The target is 2-oxo-4-hydroxy-4-carboxy-5-ureidoimidazoline decarboxylase from Actinomycetes: MHPGLQELNTLPADQAEEQLAACCAARTWVARMVASRPYADVEELLTTSDRVIGELGPDDLAEALAAHPRIGQRVGGSSTEATWSRQEQSGMEDADAEVRAALREGNVAYEERFDQVFLVRAAGRSPAEMLTELRRRLRNDPETEQREVAEQLRQITRLRLERSLQA

The starting binder is an 88-residue minibinder: QRRFSRREFERILELRLRRIARRFGVDYDEVRELFDEIYEEQKPIYREYNGDDDYDDDDDDYEYDEDDLAFARRIANLVARRIRRRQQ

The two are predicted to dock like this:
Amino acid sequence: MHPGLQELNTLPADQAEEQLAACCAARTWVARMVASRPYADVEELLTTSDRVIGELGPDDLAEALAAHPRIGQRVGGSSTEATWSRQEQSGMEDADAEVRAALREGNVAYEERFDQVFLVRAAGRSPAEMLTELRRRLRNDPETEQREVAEQLRQITRLRLERSLQA
Amino acid sequence: QRRFSRREFERILELRLRRIARRFGVDYDEVRELFDEIYEEQKPIYREYNGDDDYDDDDDDYEYDEDDLAFARRIANLVARRIRRRQQ
Repeated sequence: MHPGLQELNTLPADQAEEQLAACCAARTWVARMVASRPYADVEELLTTSDRVIGELGPDDLAEALAAHPRIGQRVGGSSTEATWSRQEQSGMEDADAEVRAALREGNVAYEERFDQVFLVRAAGRSPAEMLTELRRRLRNDPETEQREVAEQLRQITRLRLERSLQA
Repeated sequence: QRRFSRREFERILELRLRRIARRFGVDYDEVRELFDEIYEEQKPIYREYNGDDDYDDDDDDYEYDEDDLAFARRIANLVARRIRRRQQ
């Protein structure tokens, strides 16, 4: 059994809730993940997360997204996301600056239309790829966009769960 | 990027919460209490997600940016969602 998973399985419920909330802040998701302990392996943890996210309603999704940074937002500290963003900036400054301004404008337009932050799994994607995705998503109807959001949340939550077990 | 003092941040927030109170016909103090509850629950998560360990601490010199205001607006939207659900 993965040591981080063994710890998650045995933490007091309130501490497990705090750790899980860092991965996805929807309280329904957190409660169901705690209630499903113990997990036999990491695959079961991730598969359970996928199923629960697929069952979340619009209010749950809004709750999950509320604390997320806007894509292109300056992210401080030593987080994996902050480190990745700083490394990318050093090689592509002029192109990144124009793309970052477009991302900022796109984030405003997206939140005006959907009342939620634009959520996309940023790991492994360039700023230009994220801008292309934002523009495509801005054209979606609301129901289509909610399904896209749930899929991005599913992927992000998986990555964060894996990271959480390594801490 | 525009910066806002704590006073400016609170004024913008209060205006939005009063609009919610009028929209749903509820007392401002009840809206504010619900906002404060959700905001305090979400603030540590926001700090972690954004790598901003000192966000909205007691430091008088802290300056909010437009992303911080957007976060507060999203919390206010969560408040509105809860009030709507309670009235249905």

The site on the target centres on small, mostly alanine side chains at Ala21, Ala22, Ala25, Ala62, Ala66 and Ala67, running from helices into loops. Around them lie the basic Arg27, Arg70 and Arg160 and the acidic Asp59, Glu63, Glu111 and Asp115. The binder meets this surface with helix 2, which carries positions 41 to 50, and helix 3, which carries 67 to 85. All structures and outcomes here are computed, and none has been checked by experiment. Each round is compared with the baseline, meaning the best design so far.

Round 1 tries D67N/R81I/R82L, and predicted affinity decreases sharply. In the baseline, binder Asp67 forms a salt bridge with target Arg70, while binder Arg81 pairs with target Asp59 and rests on Ala62. Neither asparagine nor isoleucine can keep such a charge pair. Removing binder Arg82 might relieve repulsion from target Arg27, but the variant has no reliable placement, so its contacts cannot be read.

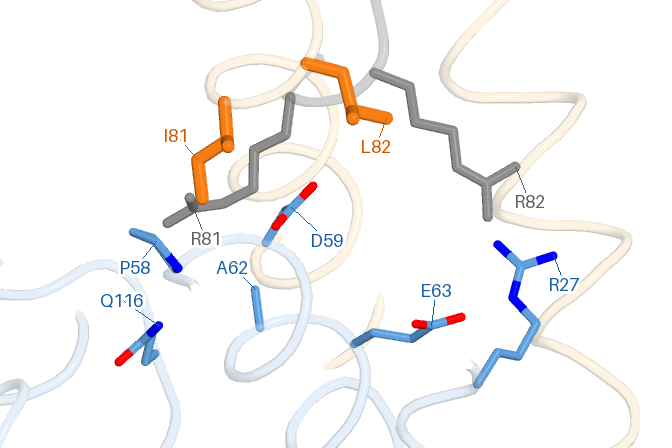
R81I and R82L near target Arg27, Asp59 and Ala62, with old side chains in gray, new ones in orange and target residues in blue. In every panel, a dashed line is a polar contact in that particular model; some don't hold up in repeat predictions, and the text doesn't count them.

With I75K/N77R/R82K, round 2 comes out far behind in the prediction. Binder Ile75 and Asn77 only graze target Ala66 and Asp115, and lysine keeps the charge at 82. A positive charge beside an alanine could be costly, but the binding mode is uncertain and the old contacts offer little explanation.

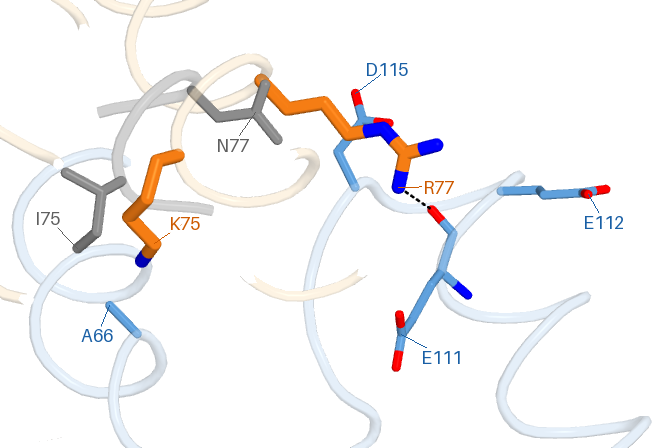
N77R and I75K with target Ala66, Glu111, Glu112 and Asp115.

Round 3, Q42I/L78I/R85M, is expected to be a much weaker binder. Binder Leu78 lies against target Ala62 and Glu63, where a beta-branched isomer may fit differently. Methionine cannot reproduce the salt bridge from binder Arg85 to target Asp59, and binder Gln42, lightly touching the target, becomes nonpolar. No dependable complex emerges to separate these effects.

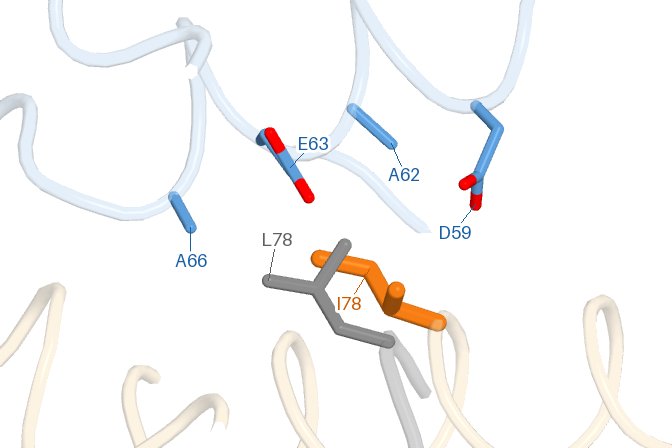
L78I beside target Asp59, Ala62, Glu63 and Ala66.

N50I/R74L/R81N in round 4 is predicted to bind far more weakly. Binder Asn50 normally hydrogen-bonds to the target's Ala67 backbone and to Gln73. Binder Arg74 reaches the backbone of target Ala66 and His68 and forms a salt bridge with Glu111. Hydrocarbon side chains can do none of this, and position 81 loses its charge too, which plausibly explains why the variant finds no settled position.

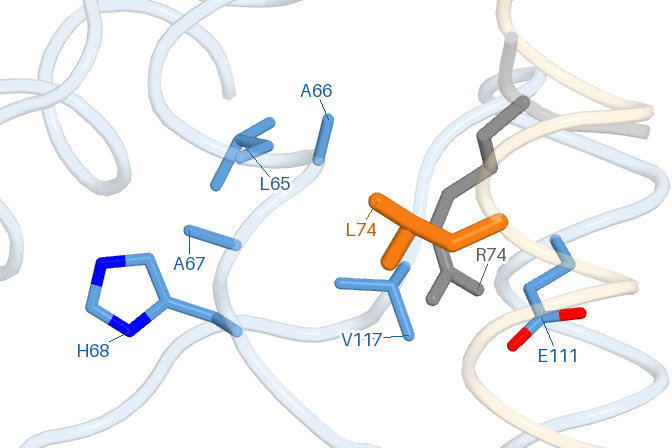
R74L among target Ala66, His68, Glu111 and Val117.

Round 5 brings Q42N/Y49F/R81M, and predicted affinity drops steeply. Binder Tyr49 packs against target Ala22, Ala67 and His68 and hydrogen-bonds to the backbone of Ala21 and Ala22. Phenylalanine keeps the ring but lacks a side-chain donor. Position 42 is also shortened and 81 neutralised, and with the docking unresolved, the blame cannot be divided.

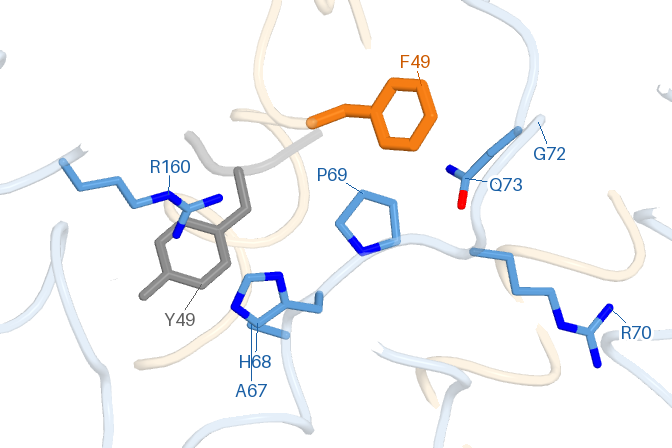
Y49F with target Ala67, His68, Pro69 and Arg160.

Round 6, E41R/Y49W, is predicted to bind more tightly. Binder Trp49 keeps the hydrogen bond to the target's Ala22 backbone and the packing on Ala22, Ala67 and His68. It gives up the bond to Ala21 but now reaches Arg160. An indole offers a broader face along with a donor, which probably suits a patch of small side chains and exposed backbone.

At binder position 41, the salt bridge to target Arg27 goes. The new arginine packs against Arg27 despite their shared charge and hydrogen-bonds to the Ala25 backbone. Binder Gln42 also gains a bond to the backbone of target Glu63, and binder Ile45 now touches target Ala21. Either mutation could be responsible for the gain, and both enter the baseline.

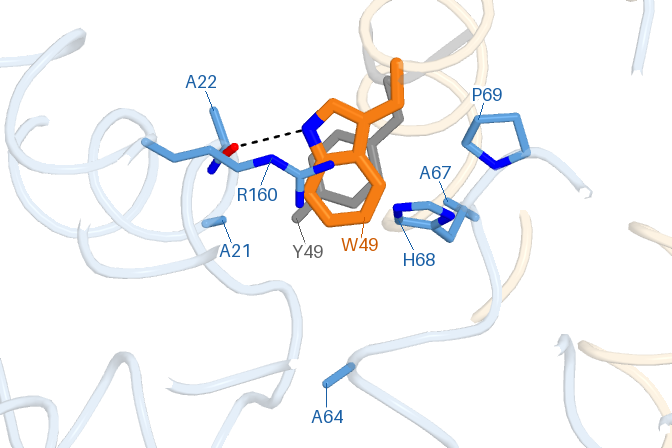
Y49W with target Ala21, Ala22, Ala67, His68 and Arg160.

For R41P/N77T in round 7, the prediction is a much weaker binder. Proline removes the side chain that reaches target Ala25 and Arg27, and it tends to disrupt helices. Threonine replaces binder Asn77, which in this baseline hydrogen-bonds to target Asp115. Both are plausible costs, though the model cannot place the variant with confidence.

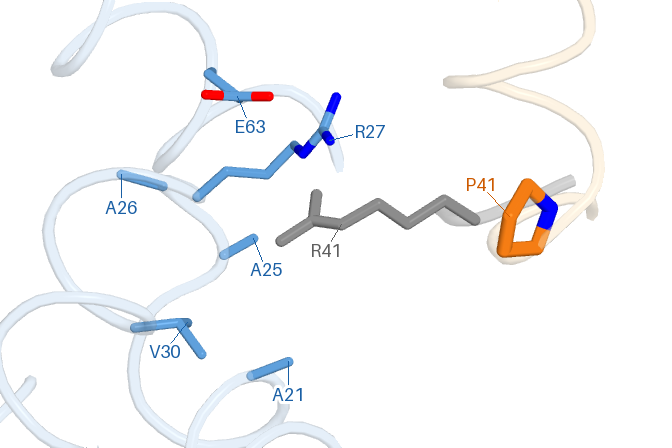
R41P near target Ala25 and Arg27, with the variant laid onto the earlier design's pose.

Round 8 makes E48L/D67N/A72L and comes out ahead in the prediction. Neither new leucine holds a steady contact with the target, and binder Asn67 still lies against target Gln73 but loses the salt bridge to Arg70. The gains appear elsewhere. Binder Arg73 now hydrogen-bonds to the target's Glu111 backbone and pairs with Asp115, and binder Arg74 adds packing on target Gln116. Meanwhile, binder Ile45 leaves target Ala21, and binder Asn77 keeps only packing with target Asp115.

The leucines may stabilise the helices or shift how they sit, but the contacts do not show this. All three mutations are carried forward. Since D67N is also part of round 1, the loss there more likely comes from its partners.

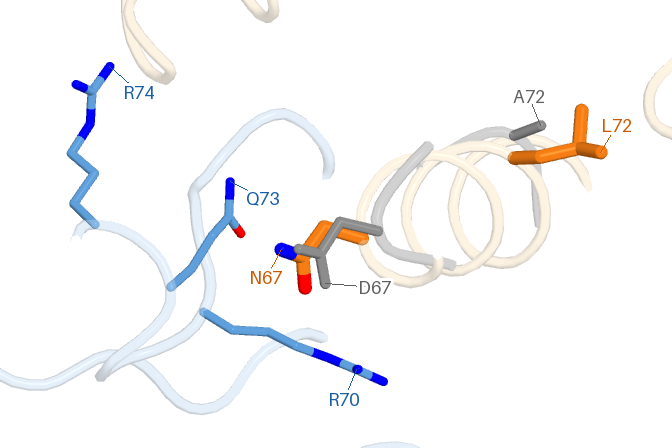
D67N and A72L with target Arg70, Gln73 and Arg74.

Predicted affinity decreases greatly in round 9, with Y46V/N50G/R81V. Valine shortens the binder side chain that covers target Ala67 from position 46. Glycine strips the amide from 50, and the salt bridge from 81 to target Asp59 becomes impossible. Both helices lose contacting groups, which may be why no convincing complex forms.

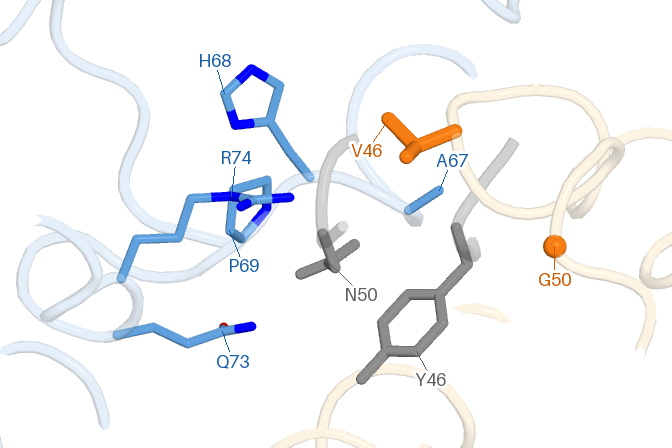
N50G and Y46V near target Ala67, Pro69 and Gln73, with the variant superimposed on the earlier design's pose.

Round 10, W49F/N50G/R74N, lands far behind in the prediction. Binder Phe49 packs only on target Ala21 and Ala22, without the backbone hydrogen bond, and binder Gly50 makes no lasting contact. Binder Asn74 holds target Ala66 but no longer reaches His68, Glu111, Gln116 or Val117. Binder Arg73 picks up a salt bridge to target Glu111 while losing its earlier bonds. The smaller side chains seem to let go of the target's loop around His68.

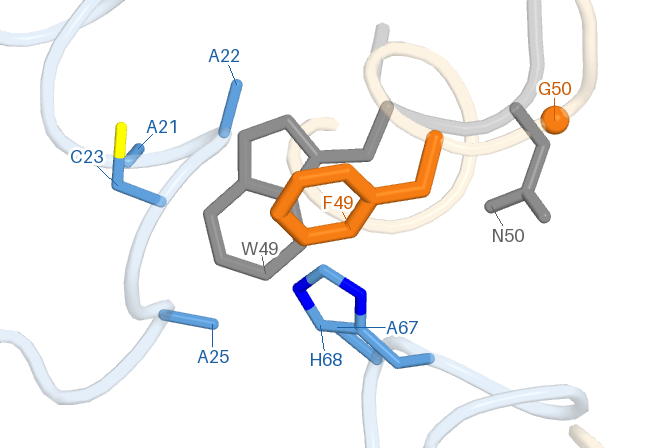
W49F and N50G with target Ala21, Ala22, Ala67 and His68, the old binder laid onto the new pose.

Q42F/N77K/R82W, in round 11, is expected to bind much more weakly. The new contacts look attractive: binder Phe42 packs on target Glu63 and Ala66, binder Lys77 pairs with target Asp115, and binder Trp82 lies against target Arg27. However, position 42 loses its backbone hydrogen bond, and binder Arg73 lets go of target Glu111 and Asp115. The added contacts may simply be worth less than those they displace.

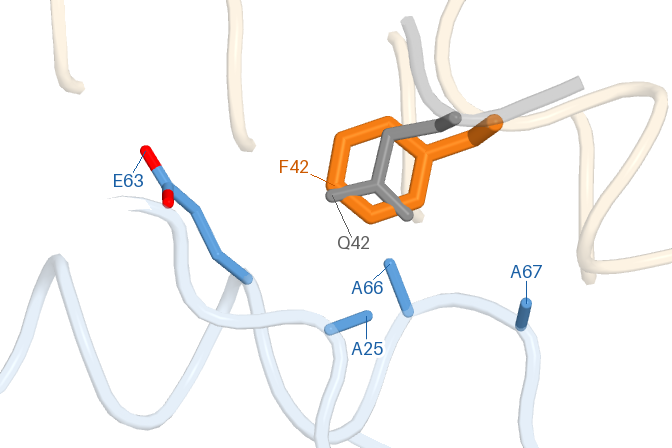
Q42F beside target Ala25, Glu63, Ala66 and Ala67.

Round 12 introduces Q42L/N50D/F71M, with a large fall in predicted affinity. Binder Asp50 still touches target Pro69 but loses the hydrogen bonds to Ala67 and Gln73, consistent with a need for the amide's donor group. Binder Leu42 only skims the surface, and binder Met71 hardly reaches target Ala66, where the phenyl ring covered both Ala66 and Ala67. Binder Trp49 also slips off target Ala67 and His68, and binder Ile45 moves from target Ala25 to Ala21, suggesting that helix 2 shifts.

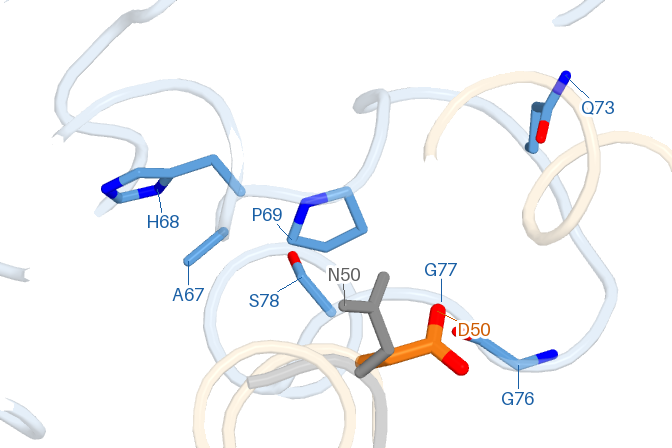
N50D with target Ala67, His68, Pro69 and Gln73.

In round 13, G51D/N77R is predicted to bind far more weakly. Binder Asp51, in the loop after helix 2, gains a contact with target Gly76, though it may restrict a turn that glycine allows. Binder Arg77 merely brushes target Asp115, and binder Arg73 again loses Glu111 and Asp115 on the target. Position 77 may be sensitive because it shares Asp115 with Arg73, but no round changes it alone.

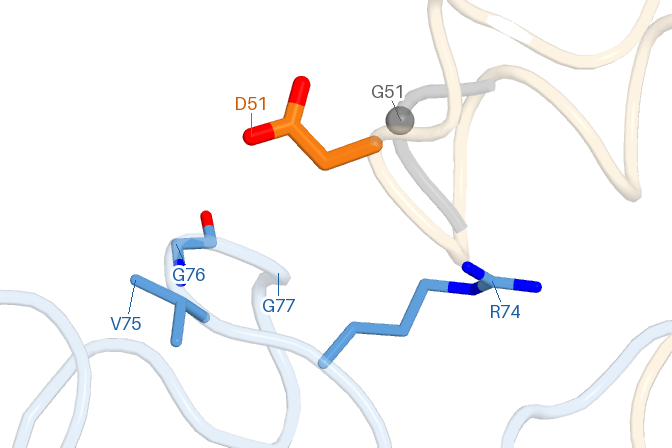
G51D next to target Arg74, Val75, Gly76 and Gly77.

Round 14 tests I45A/R74Q/R81F and falls well behind in the prediction. Alanine removes most of the binder side chain that spans target Ala25 and Ala67. Glutamine at 74 can donate hydrogen bonds but lacks arginine's reach and charge, and phenylalanine at 81 cannot pair with target Asp59. These readings rest on the old contacts, as the new arrangement is uncertain.

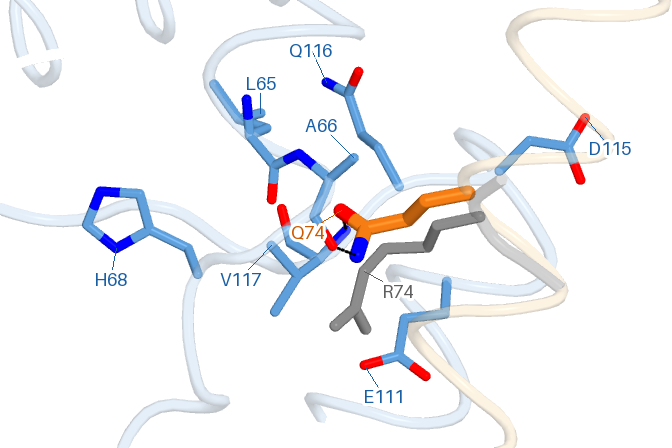
R74Q among target Ala66, His68, Glu111, Gln116 and Val117.

With E37M/R81E/R82Q in round 15, the design is expected to be a far weaker binder. Binder Glu37 has only a glancing contact with target Arg27, and binder Arg82 sits near that same positive charge. The likeliest cost is at 81, where a salt bridge to target Asp59 would become a meeting of two acids, but there is no trustworthy structure to confirm it.

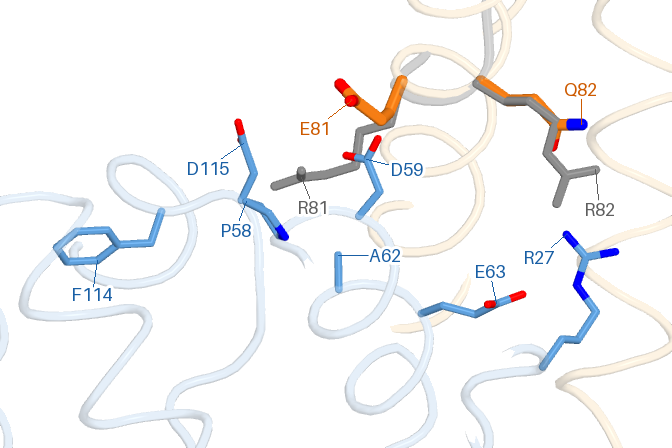
R81E and R82Q near target Arg27, Asp59 and Glu63, with the variant overlaid on the earlier design's pose.

The best design is the one from round 8, carrying E41R/E48L/Y49W/D67N/A72L. It has a confidently modelled interface and is predicted to bind much more tightly than the start: QRRFSRREFERILELRLRRIARRFGVDYDEVRELFDEIYERQKPIYRLWNGDDDYDDDDDDYEYDENDLAFLRRIANLVARRIRRRQQ

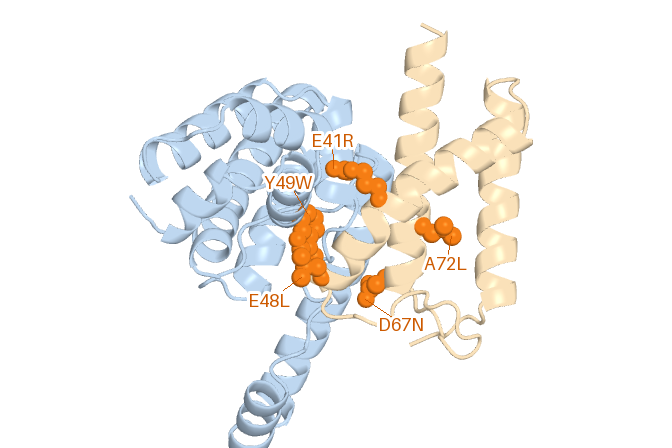
The whole final complex, with the target in pale blue, the binder in pale orange and side chains that differ from the start as orange spheres.

For this target, the predictions favor a binder that covers the alanine patch with sizeable hydrophobic side chains and hydrogen-bonds to the backbone around it. Binder Ile45, Tyr46, Phe71 and Leu78 supply the cover, and Arg41, Gln42 and Asn50 supply the polar groups. Position 49 appears to need an aromatic ring with a donor, with tryptophan in the best design. Along helix 3, the predictions favor long, positive side chains facing the target's acids: Arg74 to Glu111, Arg73 to Asp115, and Arg81 and Arg85 to Asp59, with Asn77 left in place.

They disfavor phenylalanine at 49, losing the amide at 50 and replacing arginine at 74 or 81. Variants that change 42, 77 or 82 also fall behind every time. Since all these mutations come in groups, the advice for any one position is an inference. Charge matching alone looks like a poor guide, because the best design gives up the starting salt bridges to target Arg27 and Arg70 and still comes out ahead in the prediction.